Nanobody variants against an RND transporter from Hyphomicrobiales

The target was an RND transporter from Hyphomicrobiales.

Target sequence: MTHNKFAAATLAFALLSSSAVLAQDAMVKGEVKKVDEAAKKITLKHDPIKSLGMDEGMTMVFRVQDPAMLKQVKAGDKVQFTAERGSDGIAITKIEKSK

Starting nanobody, numbered sequentially along the chain: QVQLVETGGGLVQPGGSLRLSCTASGFTFRNHMINWVRQAPGKGLEWLSGIIAIFGDIYYADSVKGRFTISRDNAKNTLYLQMNSLQPDDTAVYFCAKASIVTPDGRPPLGALDYWGQGTQVTVSS

Computed backbone of the complex, before any changes:
Amino acid sequence: MTHNKFAAATLAFALLSSSAVLAQDAMVKGEVKKVDEAAKKITLKHDPIKSLGMDEGMTMVFRVQDPAMLKQVKAGDKVQFTAERGSDGIAITKIEKSK
Amino acid sequence: QVQLVETGGGLVQPGGSLRLSCTASGFTFRNHMINWVRQAPGKGLEWLSGIIAIFGDIYYADSVKGRFTISRDNAKNTLYLQMNSLQPDDTAVYFCAKASIVTPDGRPPLGALDYWGQGTQVTVSS
């Protein structure tokens, strides 16, 4: 009788439960304050971004992953977006106008 | 009602050290980039260092890199500047300043610093 049955059962079954890492693409609401196409940056006044540890809204300059995103928005637009911290800093990964 | 108050300035001999503090109130400290800027006699403003309080990202001007260390205590709403190996060219009024926007990939332009402390005098002289 092996007392390691707990470890073996965990390996055989628990790896499927890593579906918990599939979370999360919650869009954050914001307002475009400035678009700088030349610098590939956008300034947003935004609601909290919990994925980045921001529990209050602020105004932040973001670079964008795809510069084409900047052609879809202008100052004054209400938007929803996602942002991620990468090796080159924080970047917008998706952005779209809100209704 | 935003307030930034610098302390810790004074007279020091060349090679000496000083530690500046900046106590902040009237805004959510950790949501901002807080900076040290100095003005030497008869000179323009020189940005020295900044920290994004929530992330802890730190930036230095080349003129002070290796000699100055910025830090903060979010619980005390306080920014610090440890200045080592001070030289006469470091003589200046040192200001604490809050950026109007957060710039997580670089230093803010000086025009984006919307609230400033009164400054604290640092004099390096033998």

All structures and effects on binding described here were computed, not measured.

The first design, p.Phe55Glu/p.Ile101Tyr, was predicted to destabilize the complex. In the starting nanobody, Phe55 of CDR2 lay against the target's Met54, Arg85 and Ile90, and Ile101 of CDR3 against its Thr59 and Val61. The variant could not be placed reliably. A charge in a largely greasy patch may have been costly, but either mutation could have been responsible.

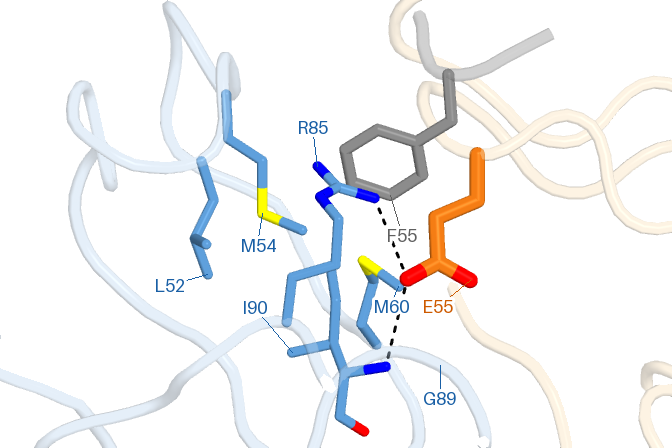
The site of p.Phe55Glu, with the old side chain gray, the new one orange, and target residues including Met54, Arg85 and Ile90 blue. In every panel, a dashed line is a polar contact in that particular model; only those that persist from model to model count as bonds in the text.

The CDR2 mutation p.Asp57Val was also predicted to destabilize the complex. Asp57 had formed a salt bridge with the target's Arg85, which valine cannot do. Losing it was a plausible cause, though no dependable model showed where the valine went.

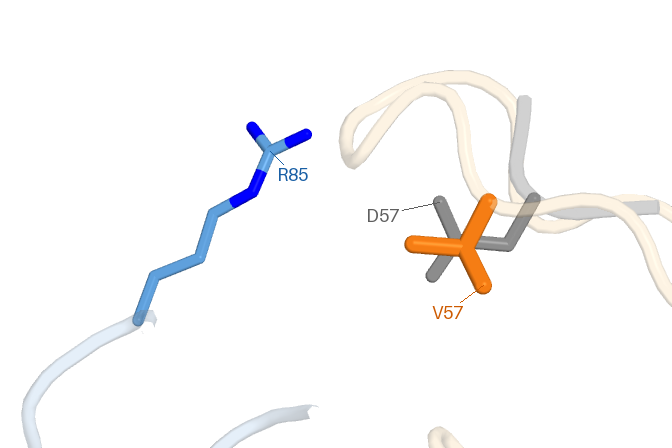
The binder's p.Asp57Val beside target Arg85.

With p.Thr28Asn/p.Thr103Glu, the prediction was a less stable complex. Thr28 in CDR1 had touched and hydrogen-bonded to the target's Glu56, while Thr103 in CDR3 only grazed its Val61. The new contacts were uncertain, and the two effects could not be separated.

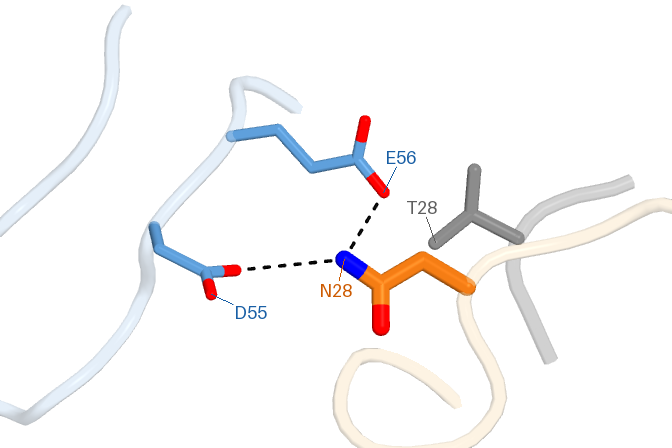
The binder's p.Thr28Asn near target Asp55 and Glu56.

Trimming CDR2 with p.Ile54Ala left predicted stability about the same. Ile54 had rested on the target's Met54, whereas alanine just brushed Gly53. The larger side chain apparently added little in this setting, and the starting design remained the running best.

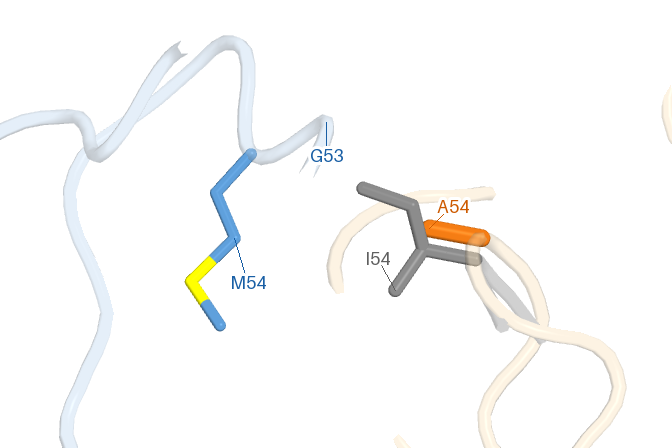
The binder's p.Ile54Ala with target Gly53 and Met54.

On its own, p.Phe55Asp was predicted to destabilize the complex. No trustworthy pose emerged, but a short carboxylate would be a poor substitute for a ring lying on the target's Met54 and Ile90. Any attraction to the nearby target Arg85 seemed insufficient to compensate.

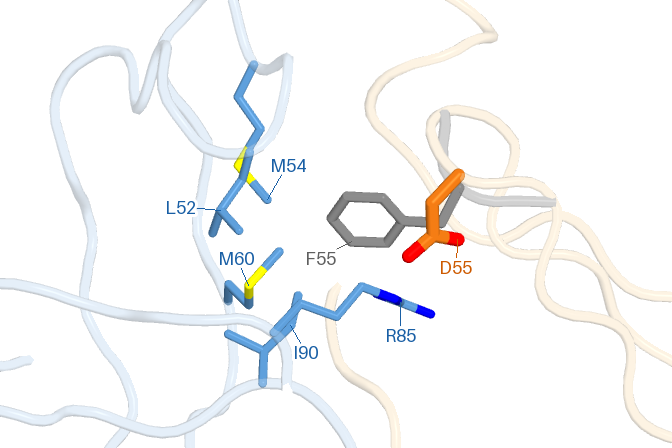
The p.Phe55Asp variant laid onto the earlier pose, near target Met54, Arg85 and Ile90.

The pair p.Asp57Phe/p.Thr103Ile made no clear difference to predicted stability and was not kept. Phe57 gave up the salt bridge to the target's Arg85 and lay against its Asp88 and Gly89, while Ile103 made fuller contact with target Val61. The added packing may have offset the lost charge pair.

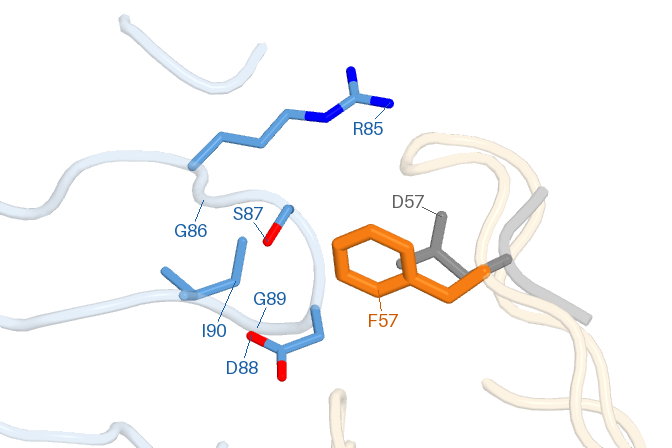
The binder's p.Asp57Phe beside target Arg85, Asp88 and Gly89.

Next, p.Asn31Val/p.Asp105Gln was predicted to destabilize the complex. Asn31 in CDR1 had hydrogen-bonded to the target's Glu56 and touched its Met58, and Asp105 in CDR3 had paired with target Lys41. Valine's side chain cannot hydrogen-bond and glutamine has no charge, so either loss might have mattered, but the variant's pose was unresolved.

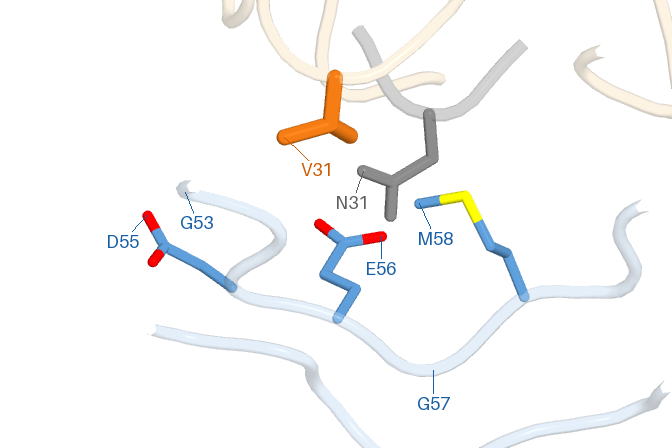
The binder's p.Asn31Val near target Glu56 and Met58.

Adding a hydroxyl through p.Phe55Tyr lowered the predicted stability. The patch formed by the target's Met54, Arg85 and Ile90 may have had no room or partner for a polar tip on the ring. Without a reliable structure, that remained an inference.

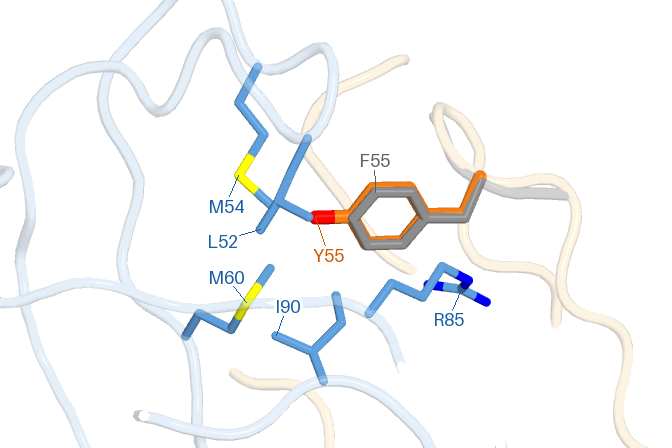
The p.Phe55Tyr variant laid onto the earlier pose, among target Met54, Arg85 and Ile90.

The design p.Phe55Trp/p.Val102Gly was predicted to destabilize the complex. Val102 in CDR3 had packed against the target's Met58 and Met60 while its backbone hydrogen-bonded to those of Thr59 and Val61, as neighbouring strands do in a sheet. Glycine lacks a side chain and is very flexible, so it may have loosened this pairing, although the variant gave no clear pose.

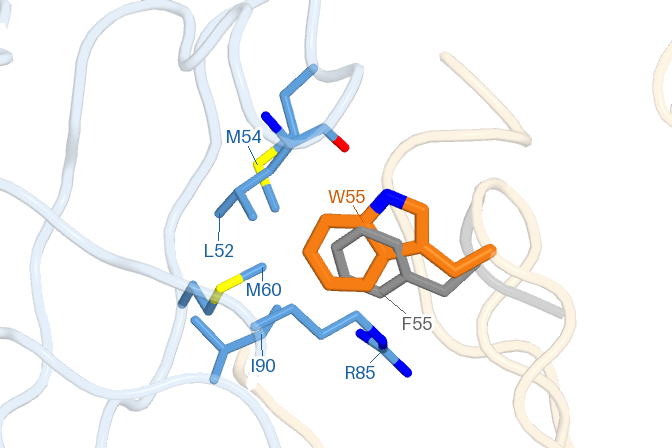
The p.Phe55Trp variant laid onto the earlier pose, with target Met54, Met60 and Ile90.

The related p.Phe55Trp/p.Val102Ala was predicted to be roughly neutral and was not carried forward. Trp55 kept the old ring's partners and also reached the target's Leu52 and Met60. Ala102 held the backbone bonds and the contact with target Met60 but lost Met58. Only position 102 differed from the previous design, which suggested that even a methyl group helped support the strand pairing.

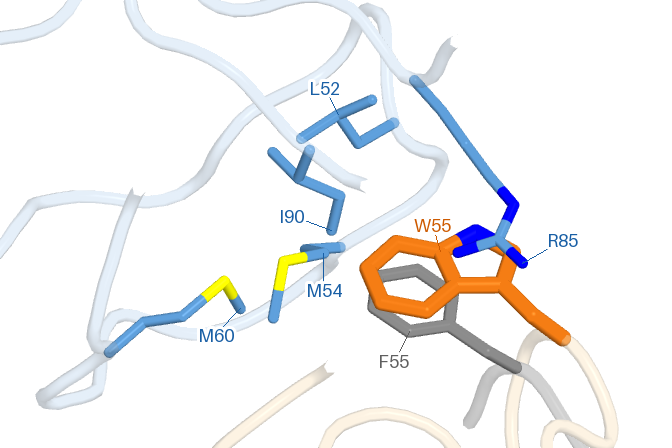
The binder's p.Phe55Trp among target Leu52, Met54, Met60, Arg85 and Ile90.

In CDR3, p.Ile101Lys was predicted to destabilize the complex. Isoleucine had covered Thr59 and Val61 on the target's strand. The lysine could not be located with confidence, but a flexible, charged chain probably suited that surface less than a branched hydrophobic one.

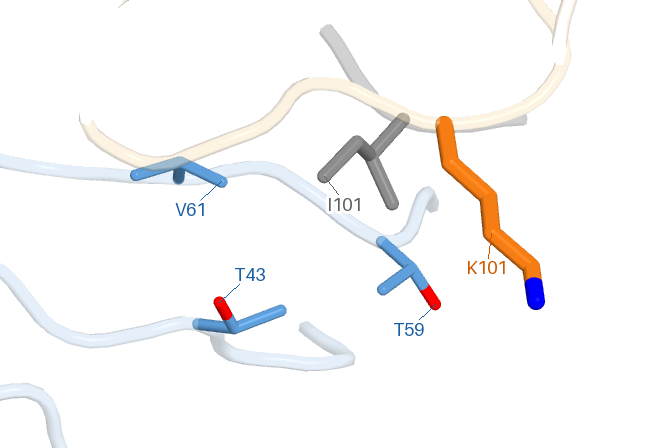
The binder's p.Ile101Lys by target Thr43, Thr59 and Val61.

The combination p.Phe55Met/p.Thr103Tyr was predicted to stabilize the complex and became the running best. Met55 retained only the target's Met54, while Tyr103 settled against target Val61, which threonine had hardly reached. Elsewhere, binder Arg30 gained a salt bridge to target Glu56 and binder Ile54 met target Met58, while binder Thr28 lost its hold on Glu56 and Ile101 left target Thr59. Better coverage of Val61 may have helped, but neither mutation was tested alone.

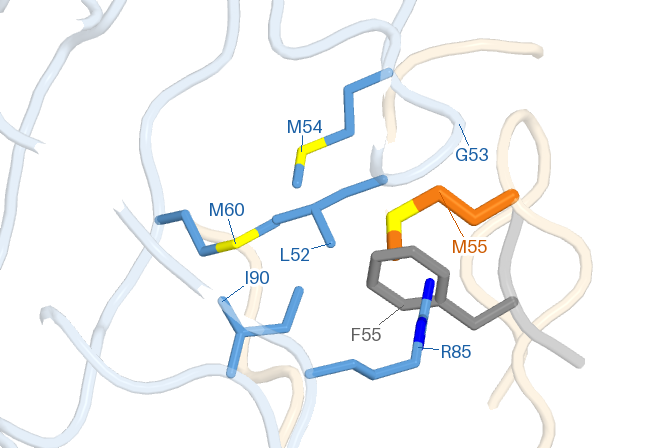
The binder's p.Phe55Met near target Met54, Arg85 and Ile90.

Built on that design, p.His32Tyr/p.Met55Leu was predicted to stabilize the complex further, and both mutations were kept. In CDR1, His32 had made no steady contact, and Tyr32 only skimmed the target's Glu56. Leu55 exchanged target Met54 for Arg85 and Ile90. Binder Ile101 regained target Thr59, while the new Arg30 and Ile54 contacts disappeared, as did one between binder Pro104 and target Ile90. The branched leucine may have fitted the patch better, though the credit could not be divided.

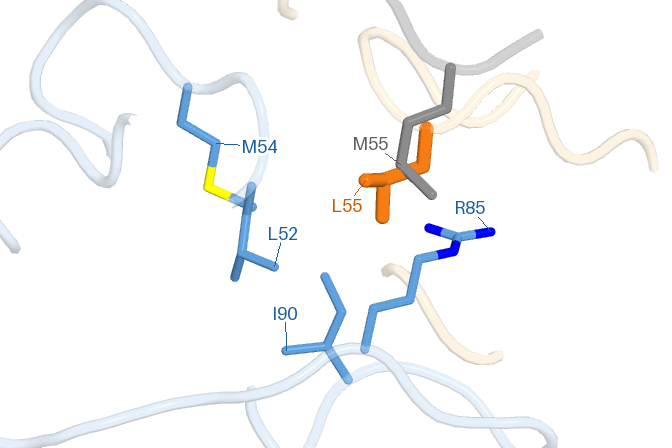
The site of p.Met55Leu, with the old binder laid onto the new pose, near target Met54, Arg85 and Ile90.

The design p.Tyr59His/p.Val102Phe was predicted to destabilize the complex severely. The binder's Tyr59 in CDR2 had no lasting contact with the target, whereas Val102 sat in the strand pairing against target Met58 and Met60. A bulky ring there might have pushed the backbones apart, but no credible pose was obtained, and an effect of His59 could not be excluded.

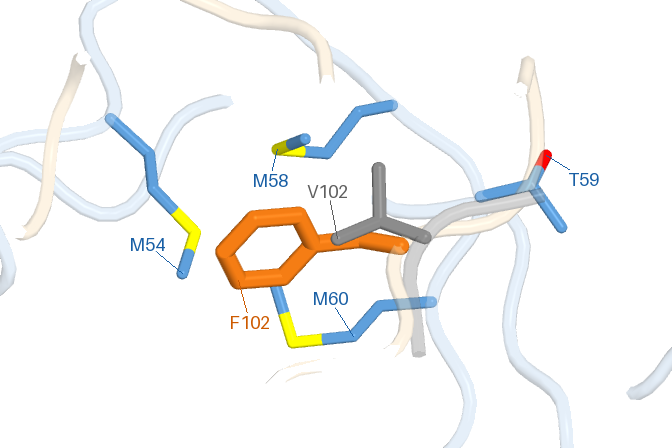
The binder's p.Val102Phe against target Met58, Thr59 and Met60.

Applied to the current running best, p.Ile54Ala was predicted to destabilize the complex. Packing on the target's Met54 gave way to glancing contact with its Leu52 and Gly53. Binder Leu55 picked up Met54 and a backbone hydrogen bond to target Arg85, apparently without making up the loss. The same mutation had been neutral earlier, so its cost seemed to depend on the surrounding residues.

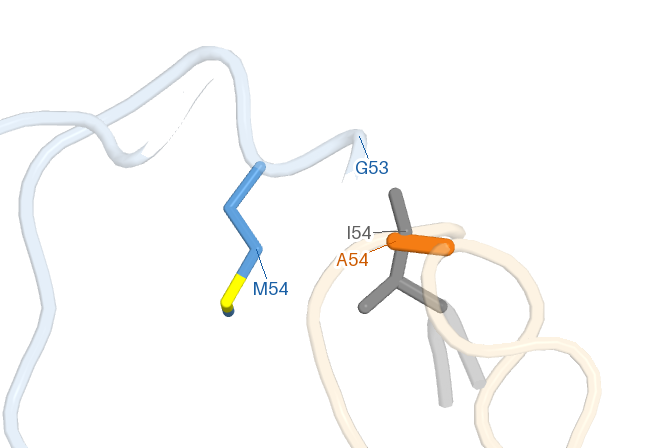
The binder's p.Ile54Ala next to target Gly53 and Met54.

Alone, p.Thr28Asn left predicted stability essentially unchanged and was not adopted. Thr28 by now barely reached the target's Glu56, whereas asparagine lay against it and hydrogen-bonded to target Asp55. An exposed hydrogen bond competes with water, which could explain why the added contacts brought no gain.

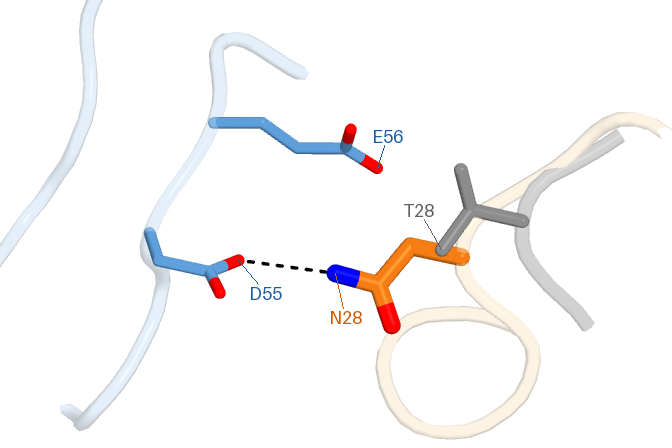
The binder's p.Thr28Asn alongside target Asp55 and Glu56.

In CDR1, p.Asn31Leu was predicted to stabilize the complex and joined the running best. A hydrogen bond to the target's Glu56 was replaced by packing against Glu56 and Met58, and binder Leu55 gained a backbone hydrogen bond to target Arg85. Leucine probably suited the methionine and the nonpolar stem of the glutamate.

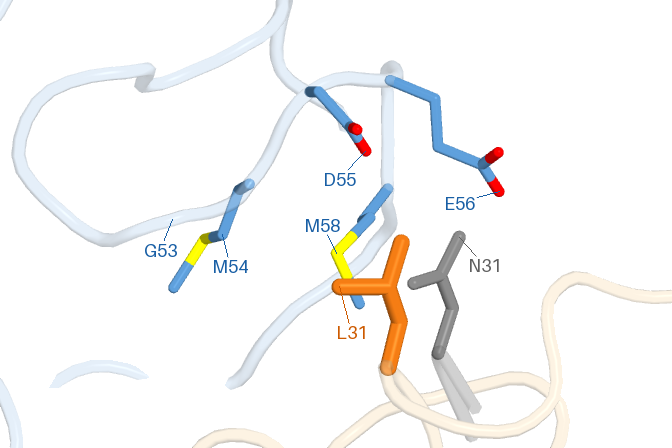
The binder's p.Asn31Leu with target Glu56 and Met58.

The mutation p.Asp57Ile was predicted to stabilize the complex and was kept. Asp57 no longer had its original salt bridge to target Arg85, so there was presumably less to lose than when valine was tried. Isoleucine made no steady contact either, and binder Ile54 lost its packing on target Met54, so the contacts did not explain the gain.

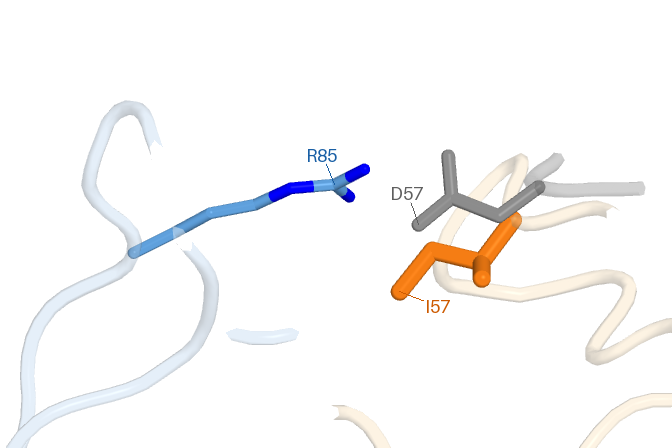
The binder's p.Asp57Ile near target Arg85.

The best design overall carried p.Asn31Leu/p.His32Tyr/p.Phe55Leu/p.Asp57Ile/p.Thr103Tyr. It was predicted to form a far more stable complex than the start, with a confidently modelled interface.

Final sequence: QVQLVETGGGLVQPGGSLRLSCTASGFTFRLYMINWVRQAPGKGLEWLSGIIAILGIIYYADSVKGRFTISRDNAKNTLYLQMNSLQPDDTAVYFCAKASIVYPDGRPPLGALDYWGQGTQVTVSS

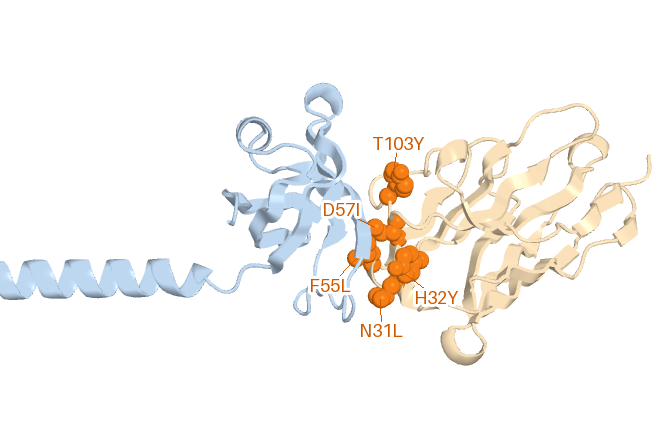
The whole final complex, with the target pale blue, the binder pale orange, and side chains that differ from the start as orange spheres.

Overall, the predictions favored a binder whose CDR3 paired backbone to backbone with the target's Thr59 and Val61. That meant a compact side chain at binder position 102, such as valine against target Met58 and Met60, flanked by Ile101 on Thr59, Tyr103 on Val61 and Pro104 on Met60. They also favored nonpolar residues at binder positions 31, 54 and 55, with Leu31 on target Glu56 and Met58, Ile54 by Gly53, and Leu55 among Met54, Arg85 and Ile90. Isoleucine was preferred to aspartate at 57 once the salt bridge there had gone. The final model's charge pairs joined binder Arg30 to target Asp55 and binder Asp105 to target Arg63. The predictions argued against acidic residues or tyrosine at binder position 55 and lysine at 101 and, on the evidence of double mutants, against glycine or a bulky ring at 102.